The CSD domain-containing protein from Halobacteriales presents a chemically mixed site. Small alanines, a proline and branched hydrophobic side chains lie among amides, charges and exposed loop backbone. A binder must cover the nonpolar patches while replacing the hydrogen bonds that buried polar groups would otherwise make with water.

Target: MNHESLTKGTVSHVNAASQSGFIETEATAKDVLFLPNAVRDHLPELGEEVTFEMVETRTGPRAAKLSRT

Starting antibody Fv: VH: EVQLLESGGGLVQPGGSLRLSCAASGFTIDDIQMSWVRQAPGKGLEWVSSIWTDIDSTYYADSVKGRFTISRDNSKNTLYLQMNSLRAEDTAVYYCARLDGRSDFFLYGMDVWGQGTTVTVSS VL: QAVLTQPASLSASPGASASLTCTLRSGFSVGNRNIYWYQQKPGSPPQYLLRYYNDSIKQQGSGVPSRFSGSKDASANAGILLISGLQSEDEADYYCMIFQFGYYVFGGGTKLTVL

Computed backbone of the complex, before any changes:
């Protein structure tokens, strides 16, 4: 079965004003930005372990569909 | 001069369909999140739908989910709202709105609004 | 229960100040989000006034006079729009709004009368 590329990481930064932040992951050298469109109902906490889809955009990689592990 | 111009409103029977258009000028919609907001006669503002550019996300108010579809055509610099299964409570002025620019990464407010187009759903 | 509650109307005299409130329902905190404010005059679309998160993170809309300002009352779980030096042209409907992970919610609006 082809598993969709779910990536694991740890929330390394949270900005409540912008409802965005960063995720540290072994999948990449630099932290991955998440924007409000990656979150369903509440902002993850700093240090929380999450899974997400890695999406390439014009301005760099983005995390999509954040879920708690 | 930044402008949004809605069109496609009209009189339609319940259960009918309409497609609203929002033509943008003075900027390109390619990298700008856009929204539809409606206002029923004598009532307040109600957010209807938004479209995001960076991950191609669409969002809908519960009242329209499954019946309305937001889309855009970058080649025509135009936002659309396909409205199906229309109900009397969908009667409103429909505004399109641009989310604020990218100057500080954290602007999700609606800074430019169109003039509105009127949809009347009546038997 | 509405997510955002605004008083339906408010009256104030020219030259005075008006304080418009936007109260969030239990389960939503004013402290962790921007409160957006819009003005709408009869026959016209809404216009963006400002957003307020805190005194360090806020934005005045383009061309919006400095007599419009935002604040919060944490004990009331409310956003505040302050209009000082009221002028007759400030008579309008005022809406608050929040952004919640891609979703928008408007308050019911306050009709401000200047007389």
């Amino acid at each position: 079965m082809n598993h969709e590329s779910l990536t694991k990481g740890t929330v390394s930064h949270v900005n409540a004003a912008s409802q965005s932040g960063f995720i540290e992951t072994e999948a990449t050298a630099k932290d991955v930005l998440f924007l409000p469109n990656a979150v369903r109902d509440h902002l993850p906490e700093l240090g929380e372990e999450v899974t997400f889809e890695m999406v390439e955009t014009r301005t760099g990689p983005r995390a999509a569909k954040l879920s708690r592990t | 001069e930044v402008q949004l111009l809605e069109s496609g409103g009209g009189l339609v029977q319940p259960g009918g369909s309409l497609r609203l258009s929002c033509a943008a000028s003075g900027f390109t919609i390619d990298d700008i999140q856009m929204s539809w907001v409606r206002q029923a006669p004598g009532k307040g503002l109600e957010w209807v739908s938004s479209i995001w550019t960076d991950i191609d996300s669409t969002y809908y108010a519960d009242s329209v989910k499954g019946r309305f579809t937001i889309s855009r055509d970058n080649s025509k610099n135009t936002l659309y709202l396909q409205m199906n299964s229309l109900r009397a409570e969908d009667t409103a002025v429909y505004y399109c709105a641009r989310l604020d620019g990218r100057s500080d990464f954290f602007l999700y407010g609606m800074d430019v609004w169109g003039q509105g187009t009127t949809v009347t759903v009546s038997s | 229960q509405a997510v955002l509650t605004q008083p339906a109307s408010l009256s104030a005299s020219p030259g005075a100040s008006a304080s418009l409130t936007c109260t969030l329902r239990s389960g939503f905190s004013v402290g962790n989000r921007n409160i957006y404010w819009y003005q709408q005059k009869p026959g016209s679309p809404p216009q963006y006034l400002l957003r307020y998160y805190n005194d360090s993170i806020k934005q005045q809309g383009s061309g919006v006079p400095s007599r419009f300002s935002g604040s919060k009352d944490a004990s009331a779980n409310a956003g505040i729009l302050l209009i000082s030096g009221l002028q007759s042209e400030d008579e309008a409907d005022y809406y608050c709004m929040i952004f919640q992970f891609g979703y928008y919610v408007f308050g019911g609006g306050t009709k401000l009368t200047v007389l």

All structures and outcomes here are computed, not measured. H: and L: mark the binder's heavy and light chains, each numbered sequentially rather than by an antibody scheme; unprefixed residues are the target's. Each trial makes its swaps in the parent, the best design so far, and only a predicted gain carries them forward.

## Trial 1

What does H:F106Y + L:N34D + L:F101Y do? H:F106 touches S18, and L:N34 hydrogen-bonds to A17's backbone. In CDR-L3, L:F101 bonds through its backbone to Q19 and nestles among P36, V39, D41, H42 and L43.

Result: A large predicted loss. No reliable pose emerges, though added polarity may suit L:F101's partly hydrophobic pocket poorly.

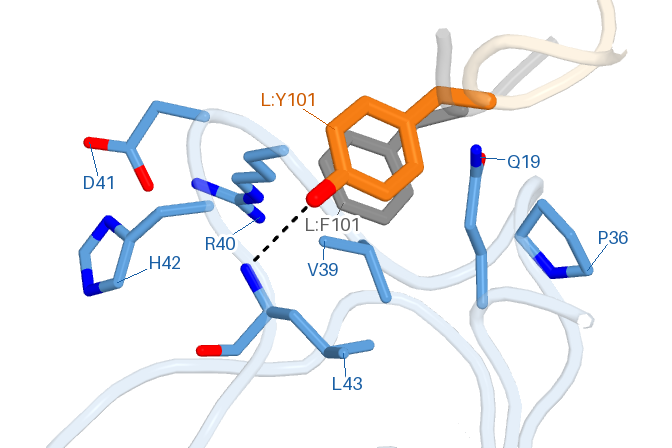
L:F101Y near Q19, V39 and L43, with the old side chain gray, the new orange and target residues blue. The close-ups each come from a single predicted structure, whose polar contacts are dashed; the discussion ignores those that don't recur across predictions.

## Trial 2

How does H:D54G + H:I55D + H:Y108F fare? In CDR-H2, H:D54 hydrogen-bonds to N37 and H:I55 contacts N37 and A64. H:Y108 bonds to S18's backbone and touches P36.

Result: The predicted loss is large, and the binder's placement is uncertain. Putting a charge where isoleucine met A64 may contribute.

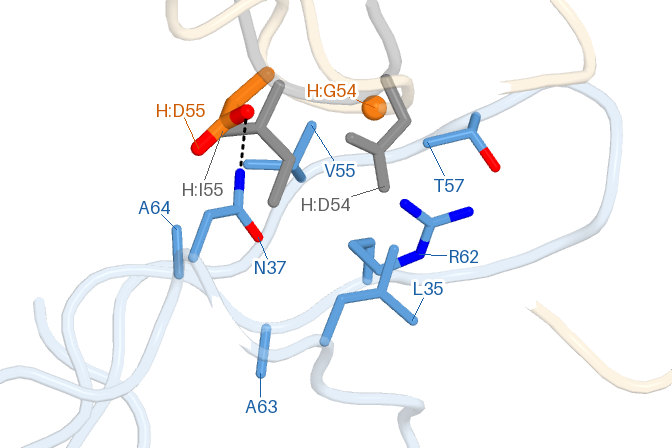
H:I55D and H:D54G near N37, V55 and A64.

## Trial 3

What follows from H:D31S + L:F99H + L:F101Y? H:D31 forms a salt bridge with R58, while both phenylalanines lie against Q19 and P36.

Result: A large predicted loss, without a dependable structure. L:F101Y, shared with trial 1, is a suspect but is not isolated.

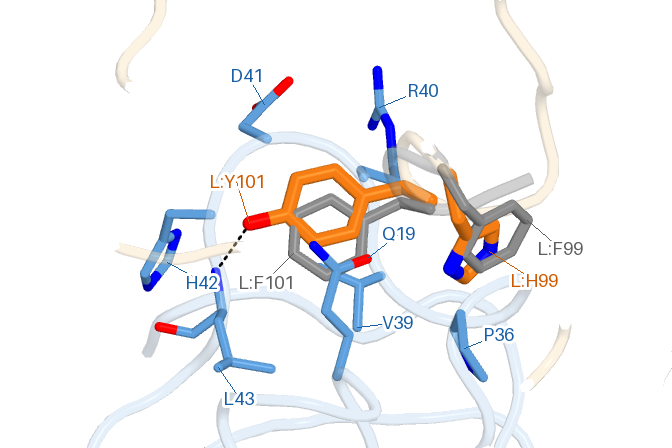
L:F101Y and L:F99H near Q19, P36 and V39.

## Trial 4

What about the smaller side chains of H:D54G + L:F99L + L:F101G? The aspartate bonds to N37, and both rings contact Q19 and P36.

Result: They bring a large predicted loss. The pose is unresolved, but glycine would presumably leave L:F101's pocket empty.

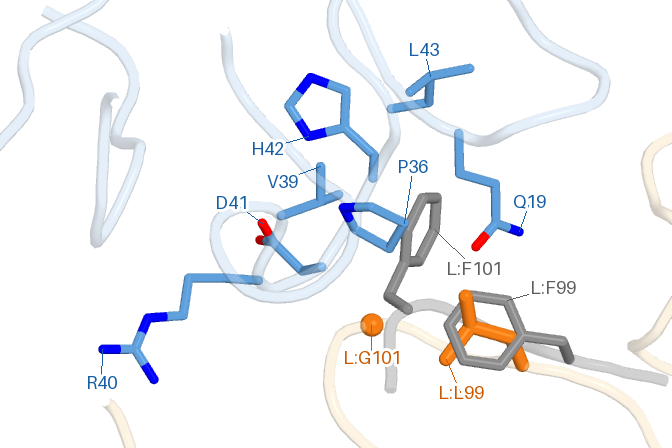
L:F101G and L:F99L near Q19, P36 and L43.

## Trial 5

What does H:T53D + L:Q100N + L:G102Q change? H:T53 has no lasting contact, L:Q100 grazes Q19 and D41, and L:G102 grazes P36.

Result: A predicted gain, making this the parent. L:Q102 hydrogen-bonds to the backbone of N37 and V39, H:D53 brushes R62, and L:N100 stays near Q19. Elsewhere, H:W52 reaches L35 and H:Y59 adds a bond to N37, while H:I55 leaves N37 and H:Y108 loses its S18 bond. Glutamine probably helps by satisfying exposed backbone groups.

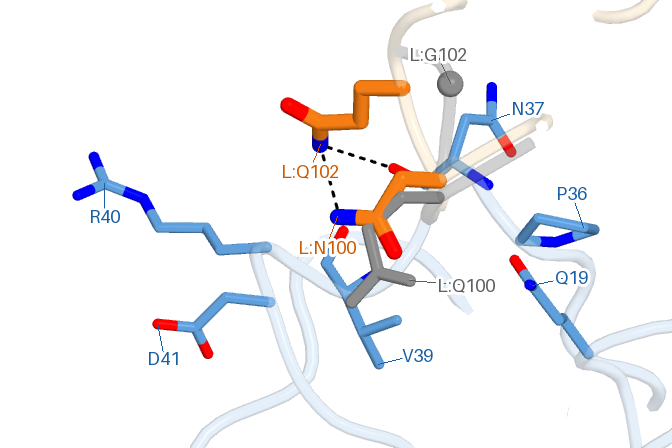
L:G102Q and L:Q100N near Q19, N37 and V39.

## Trial 6

How do the larger residues of H:D53E + H:D54F + L:F101W fare? H:D53 brushes R62, H:D54 bonds to N37, and L:F101 contacts Q19, P36 and V39 through L43.

Result: A large loss is predicted, with no trustworthy pose. The added bulk may crowd the interface.

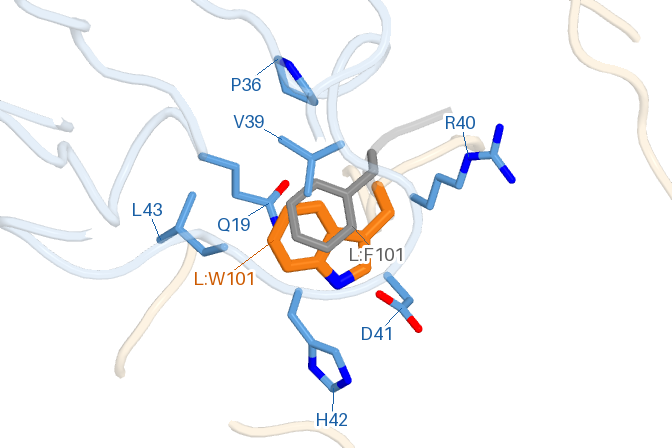
L:F101W near Q19, V39 and H42.

## Trial 7

What happens with H:F106L + L:N32F + L:Y53L? H:F106 skims S18, L:N32 skims A16, and L:Y53 in CDR-L2 covers A16 and A17.

Result: A large predicted loss. The new contacts are uncertain, but leucine may cover the alanines less well than a flat ring.

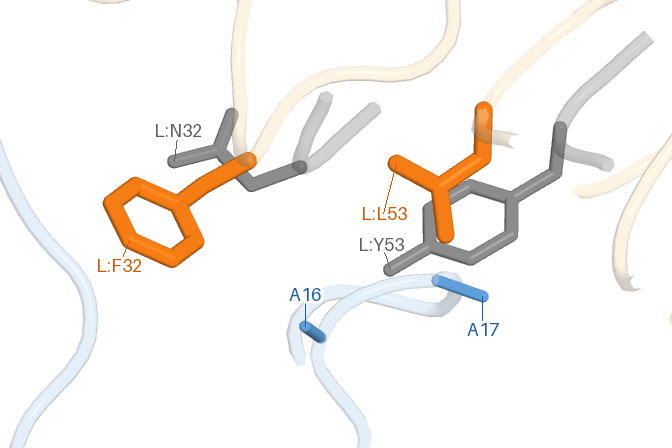
L:Y53L and L:N32F near A16 and A17.

## Trial 8

What comes of H:F105T + L:Y53M + L:I57M? H:F105 grazes N15 and S18, L:Y53 covers both alanines, and L:I57 meets A17.

Result: The swaps give a predicted loss. H:T105 makes no lasting contact, L:M53 keeps only A17, and L:M57 just brushes it. Thinner coverage of this loop is the likely cost.

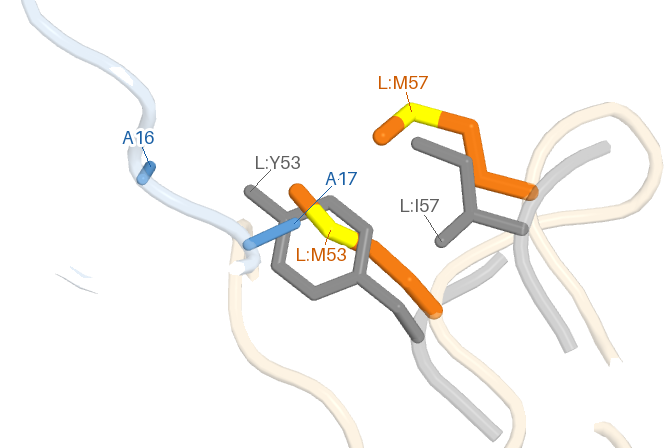
L:Y53M and L:I57M near A16 and A17.

## Trial 9

How does H:F106Y + L:R33Y + L:F99L compare? H:F106 in CDR-H3 skims S18, L:R33 skims Q19, and L:F99 touches P36 while its backbone bonds to Q19.

Result: A gain is predicted, and this becomes the parent. H:Y106 now rests against L35, plausibly the source of the benefit, while L:Y33 and L:L99 keep their predecessors' contacts. H:F106Y and L:F99L both appeared in earlier losses, so a losing trial does not condemn each swap.

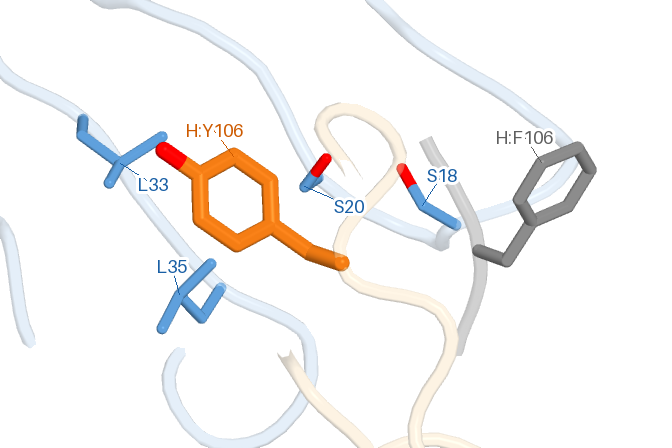
H:F106Y near S18, L33 and L35, with the old binder overlaid on the new pose.

## Trial 10

What does H:W52F + H:I55D + H:Y108F do? H:W52 spans L35, P36 and N37, H:I55 now contacts V55, and H:Y108 grazes L35.

Result: A predicted loss. H:F52 misses P36, H:D55 disengages, and H:D54 loses its N37 bond. Reduced CDR-H2 contact seems to outweigh H:F108's new packing against L35 and P36.

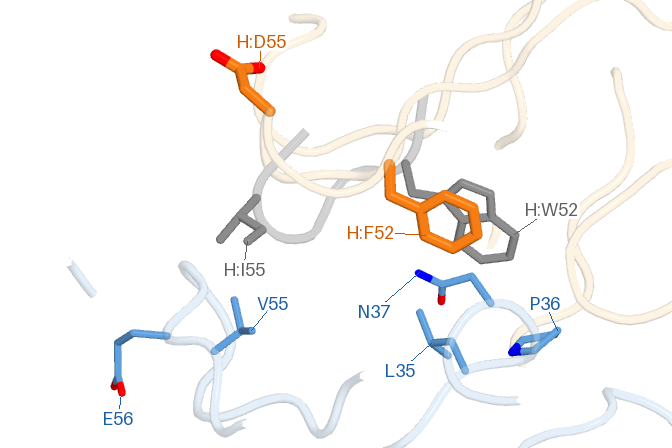
H:W52F and H:I55D near L35, P36, N37 and V55.

## Trial 11

What about L:N34L + L:F101N + L:Q102A? L:N34 and L:Q102 bond to the backbone of A17 and N37 respectively, and L:F101 fills its pocket beside V39.

Result: The predicted loss is large. L:N101 only skims the pocket, L:L34 grazes A17, and L:A102 touches N37 without bonding. H:Y59 loses its bond to N37's backbone, though H:L107 gains contact with A17. The vacated pocket and missing bonds probably both matter.

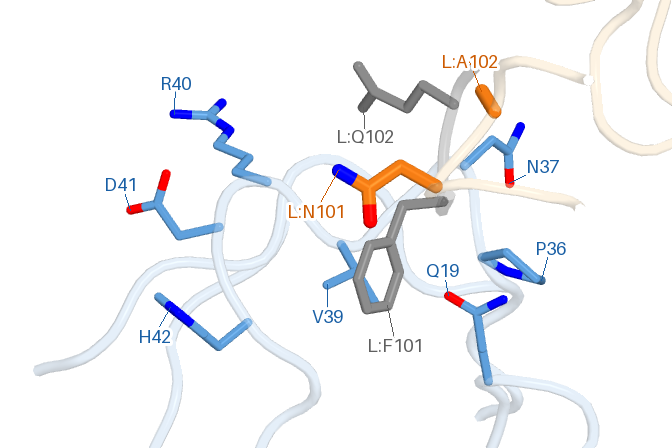
L:F101N and L:Q102A near Q19, N37 and V39.

## Trial 12

What follows from L:N32I + L:N34D + L:Y53P? L:N32 brushes A16 and Q19, L:N34 bonds to A17's backbone, and L:Y53 lies against A17.

Result: A large predicted loss. L:I32 skims the alanines and L:D34 makes a backbone-to-backbone bond with A17, but L:P53 disengages. Packing also disappears between L:I57 and A17, H:L107 and S18, and H:W52 and P36. Proline may distort CDR-L2 and shift the binder.

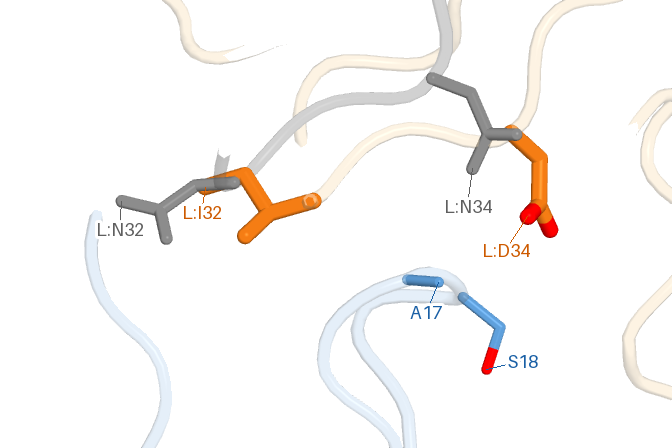
L:N34D and L:N32I near A17 and S18.

## Trial 13

How does H:D30L + H:W52V + H:Y106Q fare? H:D30 forms a salt bridge with R58, H:W52 spans L35 through N37, and H:Y106 meets L35.

Result: A loss is predicted. H:L30 touches R58 without pairing its charge, H:V52 merely grazes N37, and H:Q106 disengages. H:D54 trades its N37 bond for contact with T57. Uncovering L35 and breaking the salt bridge are both plausible causes.

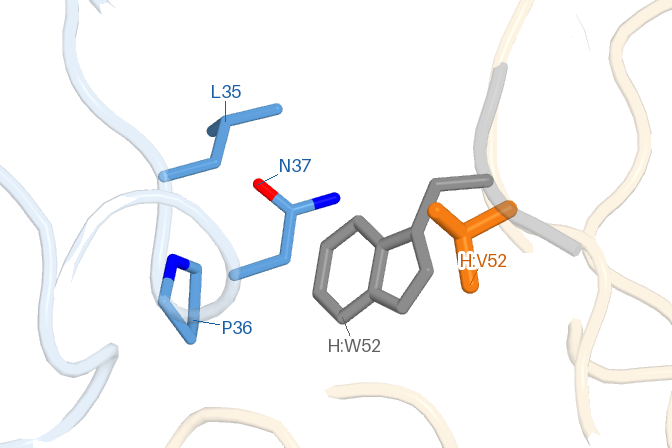
H:W52V near L35, P36 and N37.

## Trial 14

What happens with H:W52Y + H:Y108V + L:L99K? H:W52 covers L35 through N37, H:Y108 grazes L35, and L:L99 touches P36 and bonds to Q19.

Result: A large predicted loss, with the pose unresolved. Smaller side chains and a new charge probably suit the nonpolar L35 and P36 patch poorly.

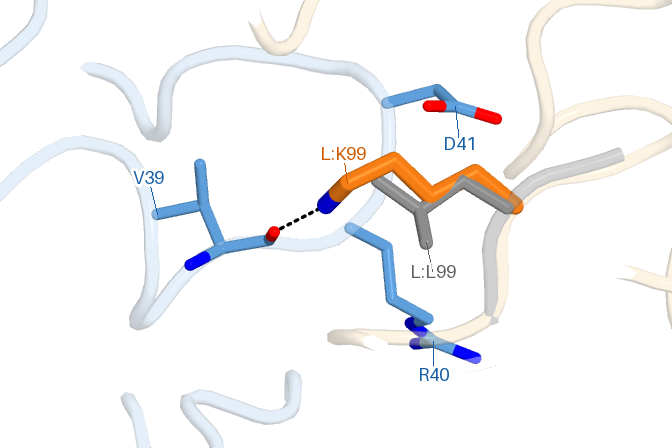
L:L99K near V39, R40 and D41, with the old binder overlaid on the new pose.

## Trial 15

What comes of H:D30W + L:Y53V + L:F101T? H:D30 pairs with R58, L:Y53 covers A17, and L:F101 occupies the pocket beside V39.

Result: The swaps produce a large predicted loss. No reliable structure explains it, though removing two contacting rings and a salt bridge is likely costly.

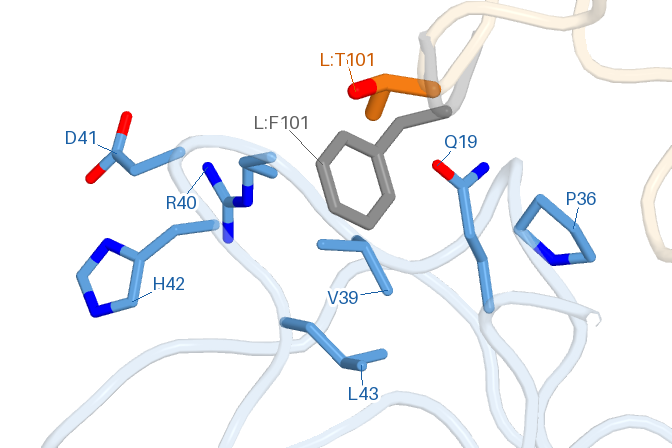
L:F101T near Q19, V39 and L43.

## Trial 16

What does H:Y59F + H:F105V + L:N100S change? H:Y59 hydrogen-bonds to N37's side chain and backbone, H:F105 skims N15 and S18, and L:N100 skims Q19.

Result: A predicted loss. H:F59 still touches N37 but no longer bonds to it. H:V105 and L:S100 remain marginal and L:Q102 gains contact with V39, so the missing tyrosine hydroxyl is the likeliest cause.

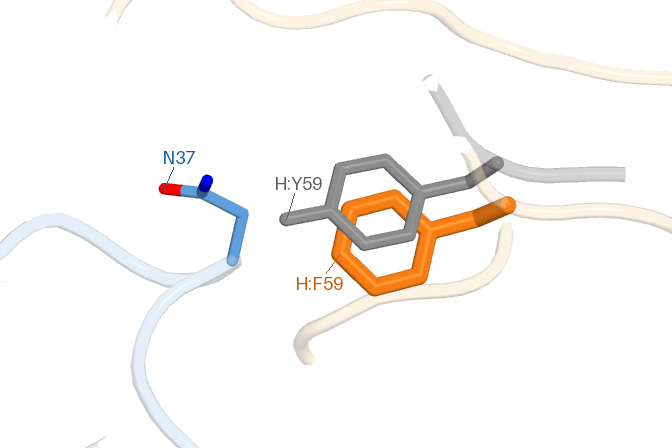
H:Y59F near N37.

## Trial 17

How does H:S57M + H:Y108F + L:N34L compare? H:S57 brushes N37, H:Y108 grazes L35, and L:N34 bonds to A17's backbone.

Result: A predicted gain, and the swaps are kept. H:M57 reaches A64 and H:F108 lies against L35 and P36, while L:L34 only skims A17. H:D54's bond moves from N37 to R58's backbone, L:Q102 gains contact with V39, and L:F101 leaves P36. Added hydrophobic packing appears to outweigh the lost A17 bond.

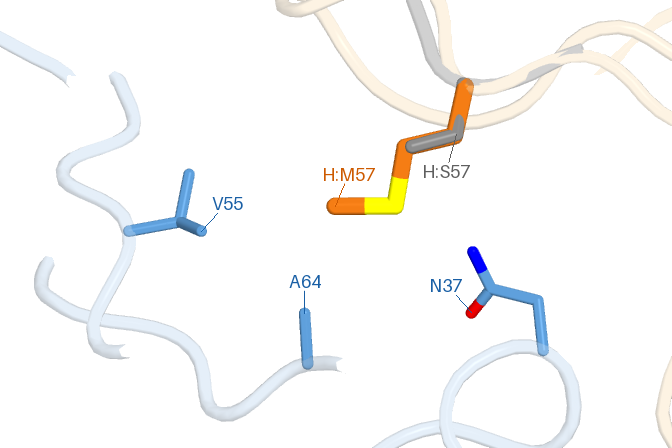
H:S57M near N37, V55 and A64.

## What this target wants

The best design comes from trial 17 and shows a large predicted gain over the start, with a confidently modelled interface. It carries H:T53D + H:S57M + H:F106Y + H:Y108F + L:R33Y + L:N34L + L:F99L + L:Q100N + L:G102Q.

Final design: VH: EVQLLESGGGLVQPGGSLRLSCAASGFTIDDIQMSWVRQAPGKGLEWVSSIWDDIDMTYYADSVKGRFTISRDNSKNTLYLQMNSLRAEDTAVYYCARLDGRSDFYLFGMDVWGQGTTVTVSS VL: QAVLTQPASLSASPGASASLTCTLRSGFSVGNYLIYWYQQKPGSPPQYLLRYYNDSIKQQGSGVPSRFSGSKDASANAGILLISGLQSEDEADYYCMILNFQYYVFGGGTKLTVL

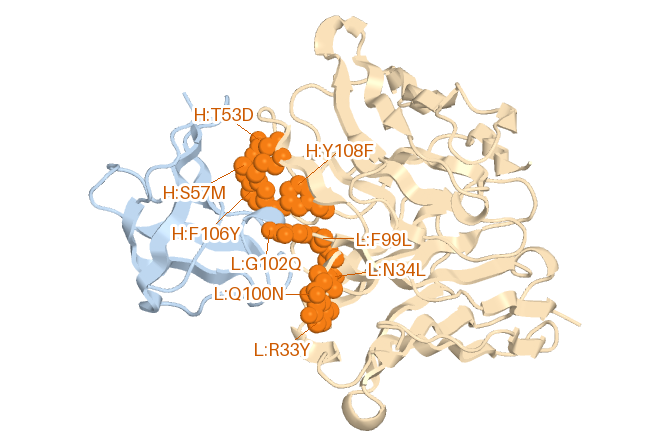
The final complex, with the target pale blue, the binder pale orange and side chains changed from the start as orange spheres.

Since no swap is tested alone, preferences at single positions are inferences. The predictions favor phenylalanine at L:101 against Q19 and V39 through L43, tryptophan at H:52 across L35 to N37, and tyrosine at L:53 over A16 and A17. Around these they favor more hydrophobic cover: H:Y106, H:F108 and L:L99 on the patch formed by L33, L35 and P36, H:I55 on V55, and H:M57 on A64.

At N37 they favor hydrogen-bonding side chains, namely H:Y59 and L:Q102. Acidic residues appear to suit the arginines, with H:D30 pairing with R58 and H:D53 with R62, although H:R102 leaves a like charge near R62.

The predictions argue against resizing L:F101 or making it polar, shrinking H:W52, removing the L:Y53 ring or H:Y59 hydroxyl, and placing charge at H:55 or L:99.